# Reading a minibinder's interface with HspQ

The target was the heat shock protein HspQ.

Target sequence: MTTKIRTAKFQIGETVKHRVFPFRGVIFDVDPIFSNSEEWYQAIPETTRPAKDQPFYHIFAENAETEYIAYVSEQNLERDDSGIPLRHPQIDETLESRPDGSYRLTDASMN

Starting binder sequence: NNNRLVVVEADLPRRDVEALRRLLYRLFPRIRRFTAMDLPGGRARVKVYVNQGLAVAIARYTDAFLAEMARQ

Computed backbone of the complex, before any changes:
């Protein structure tokens, strides 16, 4: 079988926070399993290196100091129900805010 | 359960991506998103984003499509 299938715990446009580190963000893409390079994977400290066989999420992330793009395993994410607006400058290029504080892909970002 | 996002992913020759997209959307008009990312060597990585109830069928048709293209 050449296709990979995974049920994702989180949706594109959901706001999430990291289980351990103090950052939060919004999901803009999902890989069904780890899809970065082996070099990237081995650069993660062994004590925190997640399993590859789970969904990984592309996140417009922020912490108290800065904004960045994060790539985070499903096991390390939790829903963020805070309702606090996100600051990441790329959000407006890809997503749009909904009245309830959630996000969705813009029509330009859809297929 | 049926509202959960499922991602179906496959790598294939870039030239076959549009034919796959047309096949899958014709059979499954409720596909939420279809993306293709270029890979080296004239290949592409496709992701098909669907509700959980469609994922197995989409994967089966995708595998059949890929097997058919490999015979050419």

All structures and mutation effects here were predicted by computer, not measured.

## Contacts with the target's tail and acidic patch

Step 1 applied R21V/F34N to the starting binder, the first reference (the best design so far). Both original residues only grazed target N111. Computed binding went down sharply, and no reliable complex emerged. Such faint contacts do not explain the loss; these residues may have supported the binder's fold.

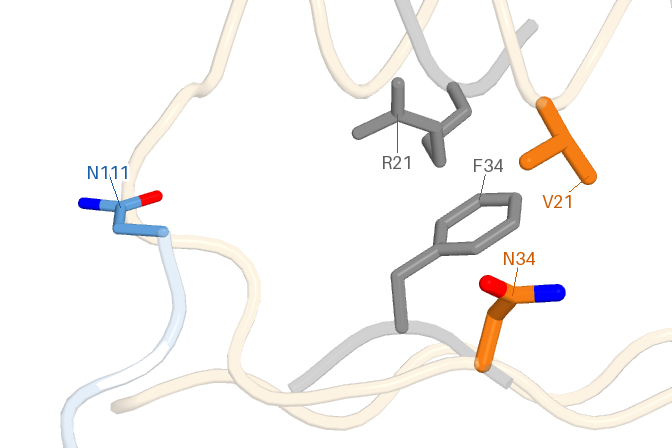
R21V/F34N near target N111, with old side chains in gray, new ones in orange and target residues in blue. Each close-up shows one of several predicted models, with close polar atoms joined by dashes; some don't hold up in repeat predictions, and the text doesn't count them.

In step 2, R21T/Y25F changed the same arginine and a tyrosine that hydrogen-bonded to target N111. The pair was predicted to be very harmful, leaving the binder's placement uncertain. Losing the tyrosine hydroxyl could have mattered, but so could losing R21, as in step 1.

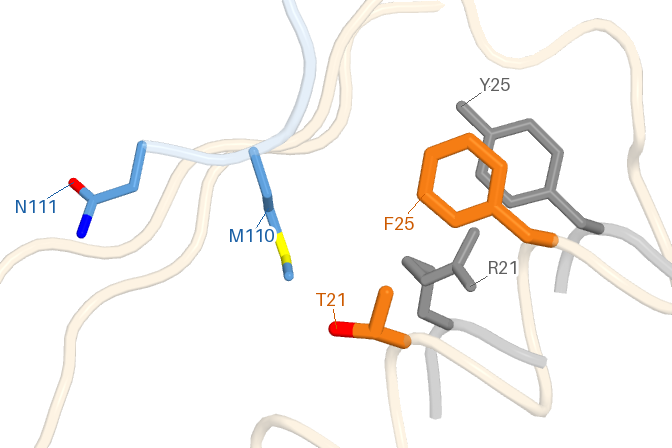
R21T/Y25F beside target M110 and N111.

Step 3 tried L5F/E9Q. Binder L5 rested against target A8 and Q11, while binder E9 formed a salt bridge with target K4 and lay near the like-charged target D31. Computed binding stayed about the same, and the reference was kept. Both backbone hydrogen bonds survived, but F5 lost the packing against A8, and Q9 shed both the salt bridge and the charge conflict.

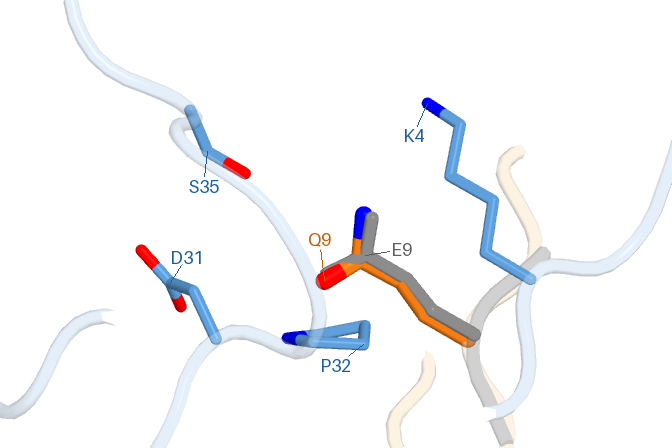
E9Q among target K4, D31, P32 and S35.

Step 4, F34Q/K47H, replaced the phenylalanine near target N111 and a lysine that formed salt bridges with target D29 and D31 and hydrogen-bonded to the backbone of target V30. This was expected to hurt. No dependable pose resulted, but a shorter, mostly neutral histidine would plausibly serve those aspartates poorly. F34Q may have contributed too.

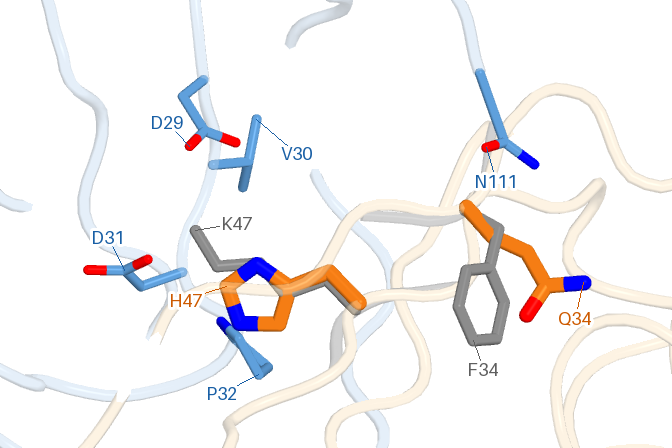
F34Q/K47H laid onto the reference pose, with target D29, V30, D31 and N111.

Step 5 made R4H/K47R, changing that lysine again along with binder R4, which touched target T7 and hydrogen-bonded to the backbone of target A8. Computed binding went down, with no clear docking arrangement. Arginine preserved the charge at position 47, so either its shape fitted less well or the loss of R4 was costly.

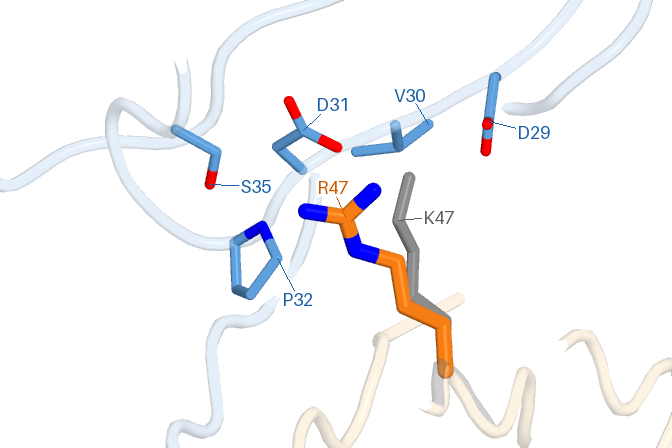
K47R overlaid on the reference pose near target D29, V30 and D31.

In step 6, R21G/R33L removed the arginine near target N111 and another that lay against target L105 and hydrogen-bonded to the backbone of target S109. The combination was predicted to be harmful, and its pose was uncertain. Leucine cannot make that side-chain hydrogen bond, and glycine may have loosened the binder's first helix.

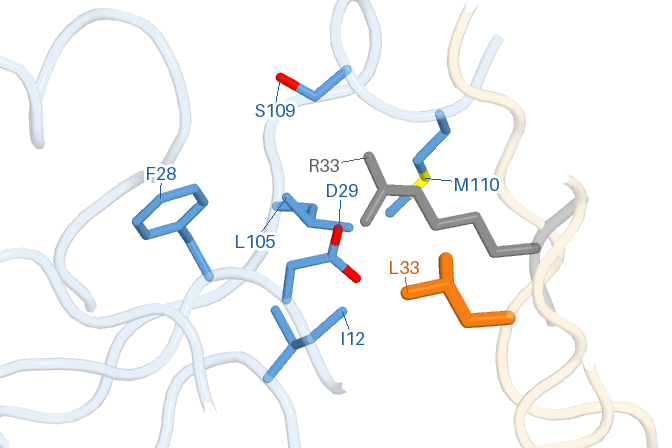
R33L with target D29, L105, S109 and M110.

## Along the paired strands

Step 7 tested E9Q alone, replacing the glutamate that sat near target K4 and D31. Computed binding went up greatly, and this design became the reference. Q9 kept the backbone hydrogen bond to K4 and the packing against target P32. Elsewhere, binder L5 reached target I12, and binder R33 gained a salt bridge with target D29.

Relieving repulsion beside the acidic patch was apparently worth more than the salt bridge to K4. The step 3 design differed from this one only by L5F, which suggests that phenylalanine had cancelled the benefit there.

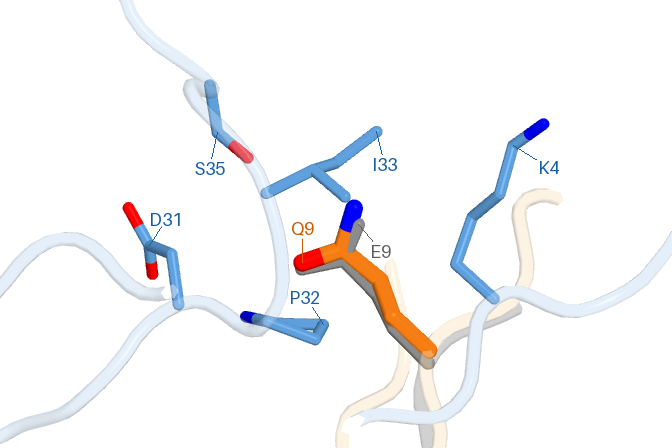
E9Q with target K4, D31, P32, I33 and S35.

Step 8 added V7Y/R45Q. Binder V7 paired its backbone with target R6 and nestled against target V30 and P32, whereas binder R45 only brushed target S35. The mutations were expected to hurt badly, and the binder could not be placed reliably. Tyrosine was probably too large for the valine's site, though R45Q was not tested separately.

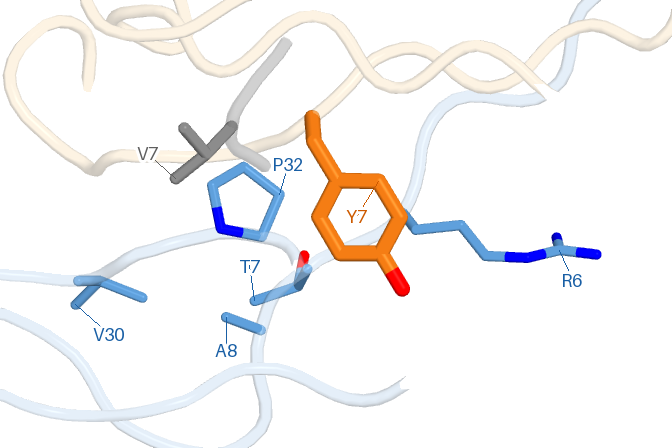
V7Y near target R6, V30 and P32.

Step 9, L5N/Q9E, replaced the leucine touching target A8 and I12 and put glutamate back beside target P32. Computed binding fell steeply. N5 leaned on target Q11 instead, and E9 regained both its salt bridge and its conflict with target D31. Binder V6 and V7 lost packing and the bridge from binder R33 to target D29 vanished, although binder K47 and Y49 picked up target V30. Reversing step 7 could explain much of the drop.

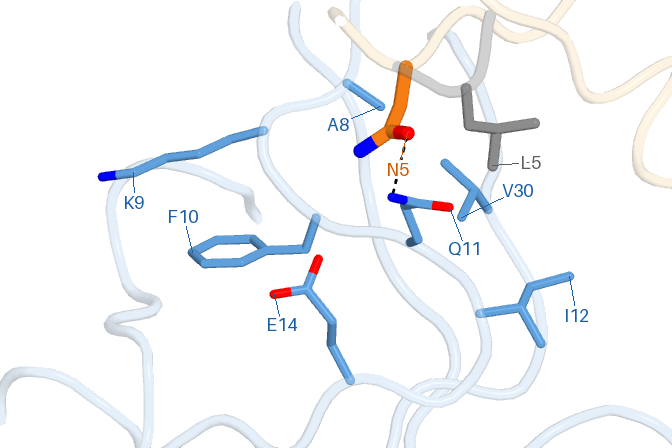
L5N among target A8, Q11, I12 and V30.

In step 10, L5F/V8I enlarged that same leucine and a valine resting on target I5. The pair was predicted to be harmful. Binder I8 kept the valine's contact, but F5 traded target A8 and I12 for Q11, and binder R33 lost its salt bridge. As in step 3, the aromatic ring seemed a poorer fit than leucine.

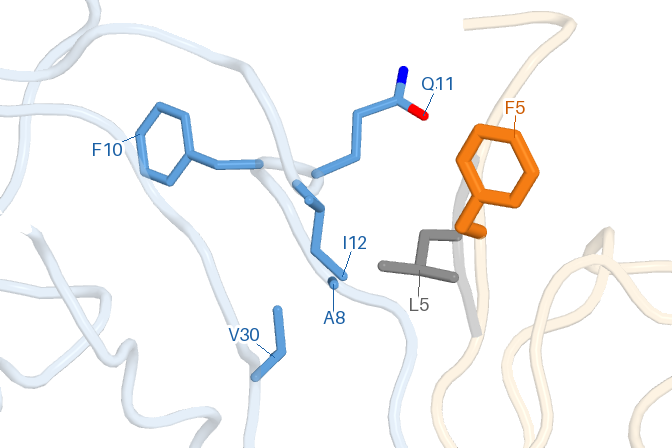
L5F beside target A8, Q11 and I12.

Step 11, L5K/K47M, put a charge in place of the leucine facing target A8 and I12 and removed the one facing target D29 and D31. Computed binding dropped a long way, and no trustworthy pose remained. Either could have been responsible, since lysine suits a nonpolar patch poorly and methionine cannot form salt bridges.

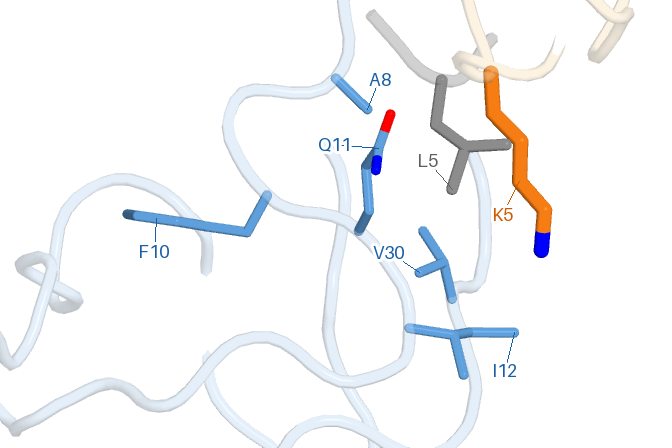
L5K near target A8, I12 and V30.

Step 12 made the single mutation V7Q, at the valine seated on target V30 and P32. This alone was predicted to be very harmful. The complex was too uncertain to read, but together with step 8 the result suggested that this site prefers a compact, nonpolar side chain. Valine's strong preference for strands may also have supported the backbone pairing.

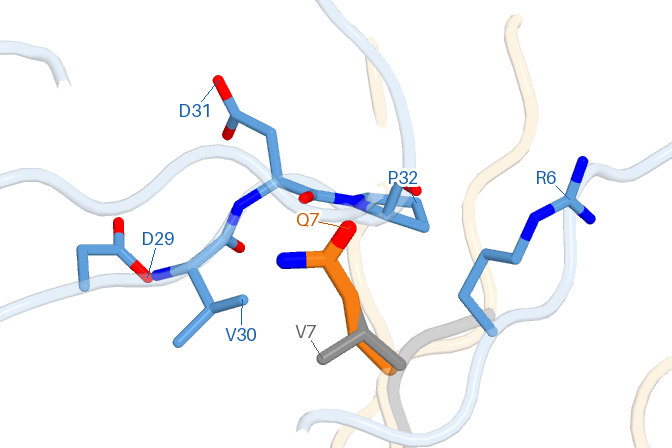
V7Q placed on the reference pose, with target R6, V30 and P32.

## The second helix and the flanks of the sheet

Step 13 introduced V56Q/A59G in the binder's second helix. V56 had skimmed target I5, and A59 had lightly touched target T3 and I5. The pair was expected to help and was carried forward with E9Q as the new reference. Q56 and G59 made the same faint contacts, so the interface did not explain the gain, and neither mutation can be credited alone.

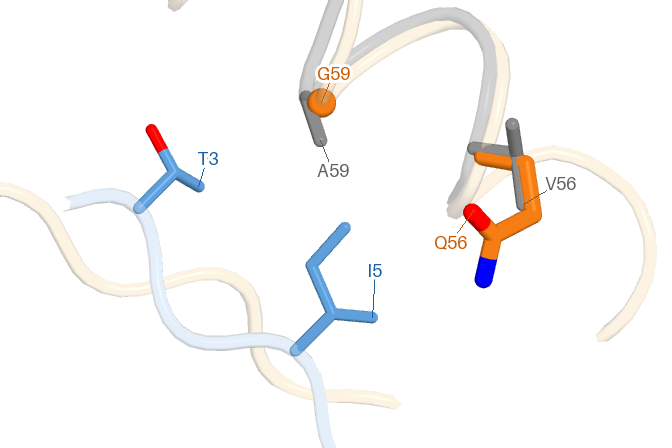
V56Q/A59G opposite target T3 and I5.

In step 14, N3T/D63V changed a loop residue at the edge of target Q11 and an aspartate that hydrogen-bonded to target T3. Computed binding went down. The new threonine stayed peripheral, and V63 hardly reached target T3. Binder R32 gained a hydrogen bond to target Q11, while binder L5 lost target I12. The missing aspartate hydrogen bond was a plausible cause.

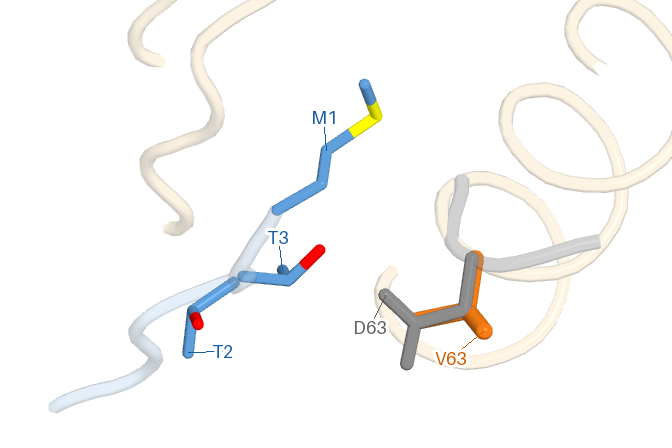
D63V near target M1, T2 and T3.

Step 15 swapped two arginines for lysines, R4K/R33K. Binder R4 touched target T7, while R33 bridged to target D29, lay against target L105 and M110, and hydrogen-bonded to the backbone of target S109. The swaps were expected to hurt severely. Lysine at binder position 4 kept its contact, but K33 retained only a glancing touch on L105. That pointed to position 33, where arginine's reach and broad, flat head probably offered more than charge alone.

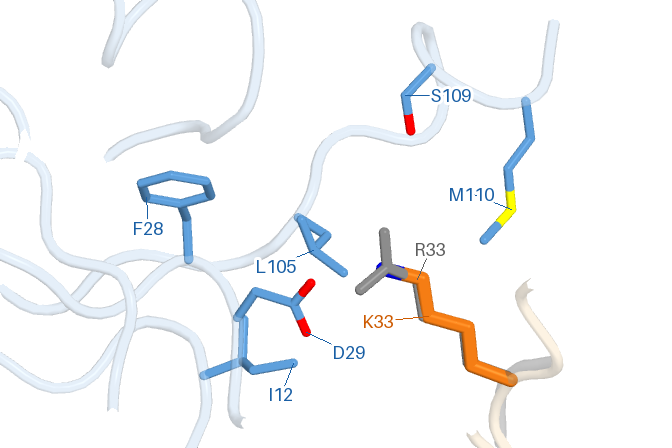
R33K among target D29, L105, S109 and M110.

Step 16 tried L5I/V8E. Binder L5 had packed against target A8 and I12 and shared a backbone hydrogen bond with A8; binder V8 had touched target I5. Computed binding went far down. The new isoleucine lost those contacts and merely grazed target Q11, while binder E8 lay against target T3 and I5. Branching near the backbone may have disturbed the pairing, and a charge beside target I5 may have added a cost.

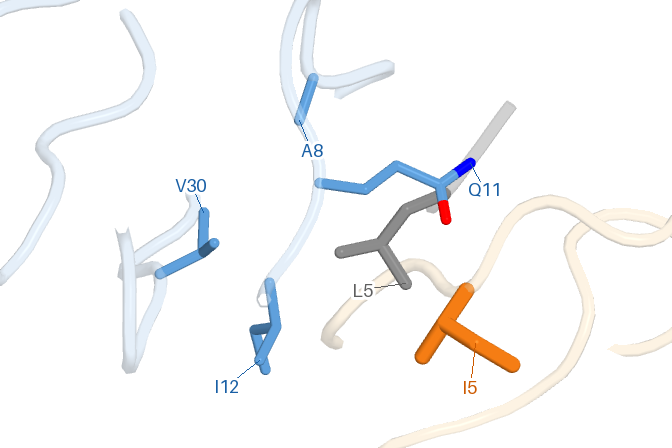
L5I with target A8, Q11, I12 and V30.

In step 17, D63F alone replaced the aspartate hydrogen-bonded to target T3. It was predicted to be harmful. F63 made only marginal contact with target M1 and T3, and binder R32 again gained a bond to target Q11. With step 14, this suggested that a polar partner suited target T3 better than a hydrophobic one.

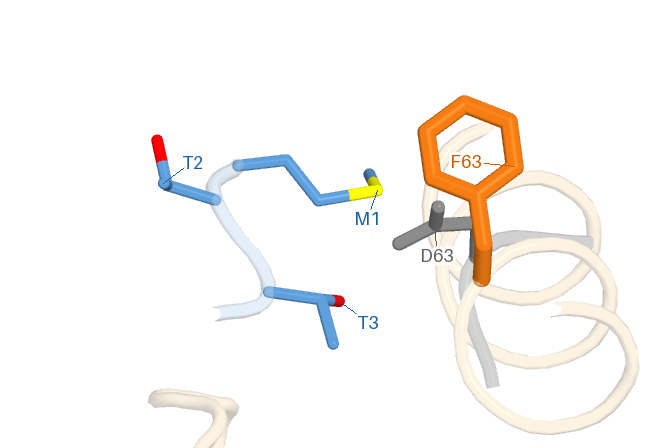
D63F beside target M1, T2 and T3.

Step 18 made V50T/L66I. V50, in the binder's third strand, had no persistent target contact, and L66, in the second helix, only brushed target T2 and T3. Computed binding went up, and both mutations were kept. Neither new residue touched the target consistently. However, binder V8 gained packing against target T3, binder D63 hydrogen-bonded to that residue's backbone, and the backbone of binder L5 bonded to target Q11. The benefit may have come indirectly, through a small shift in the binder's fold.

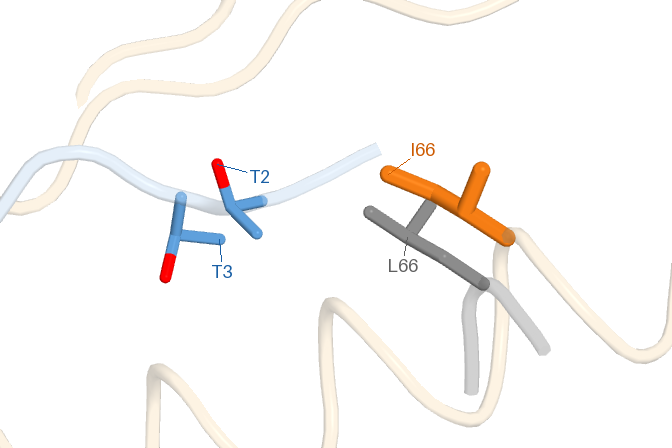
L66I near target T2 and T3.

## What HspQ wants from a binder

The best design overall came from step 18 and carried E9Q/V50T/V56Q/A59G/L66I. Its computed binding was far above that of the start, and its interface was predicted with confidence.

Final binder sequence: NNNRLVVVQADLPRRDVEALRRLLYRLFPRIRRFTAMDLPGGRARVKVYTNQGLAQAIGRYTDAFIAEMARQ

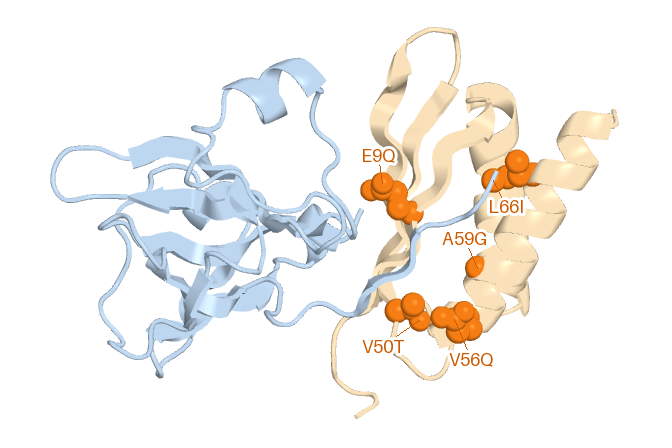
The whole final complex, with the target in pale blue, the binder in pale orange and side chains that differ from the start as orange spheres.

The predictions favored a binder whose positions 5, 7 and 9 paired backbone to backbone with target A8, R6 and K4. Leucine suited position 5, against target A8, I12 and V30, and compact valine suited position 7, against target V30 and P32. At position 9, near target D31, neutral glutamine was strongly preferred to glutamate.

Around the acidic patch, they favored binder K47 bridging target D29 and D31, and binder R33 linking D29 with the target's tail. Binder Y49, never varied, also hydrogen-bonded to D29. On the second helix, D63 provided a polar partner for target T3.

The clearest things to avoid in these predictions were a negative charge at binder position 9, a long polar side chain at 7 and a hydrophobic one at 63. Replacing L5, R33 or K47 also looked costly, even with similar residues, as did replacing R21 or F34, although most of that evidence came from paired mutations.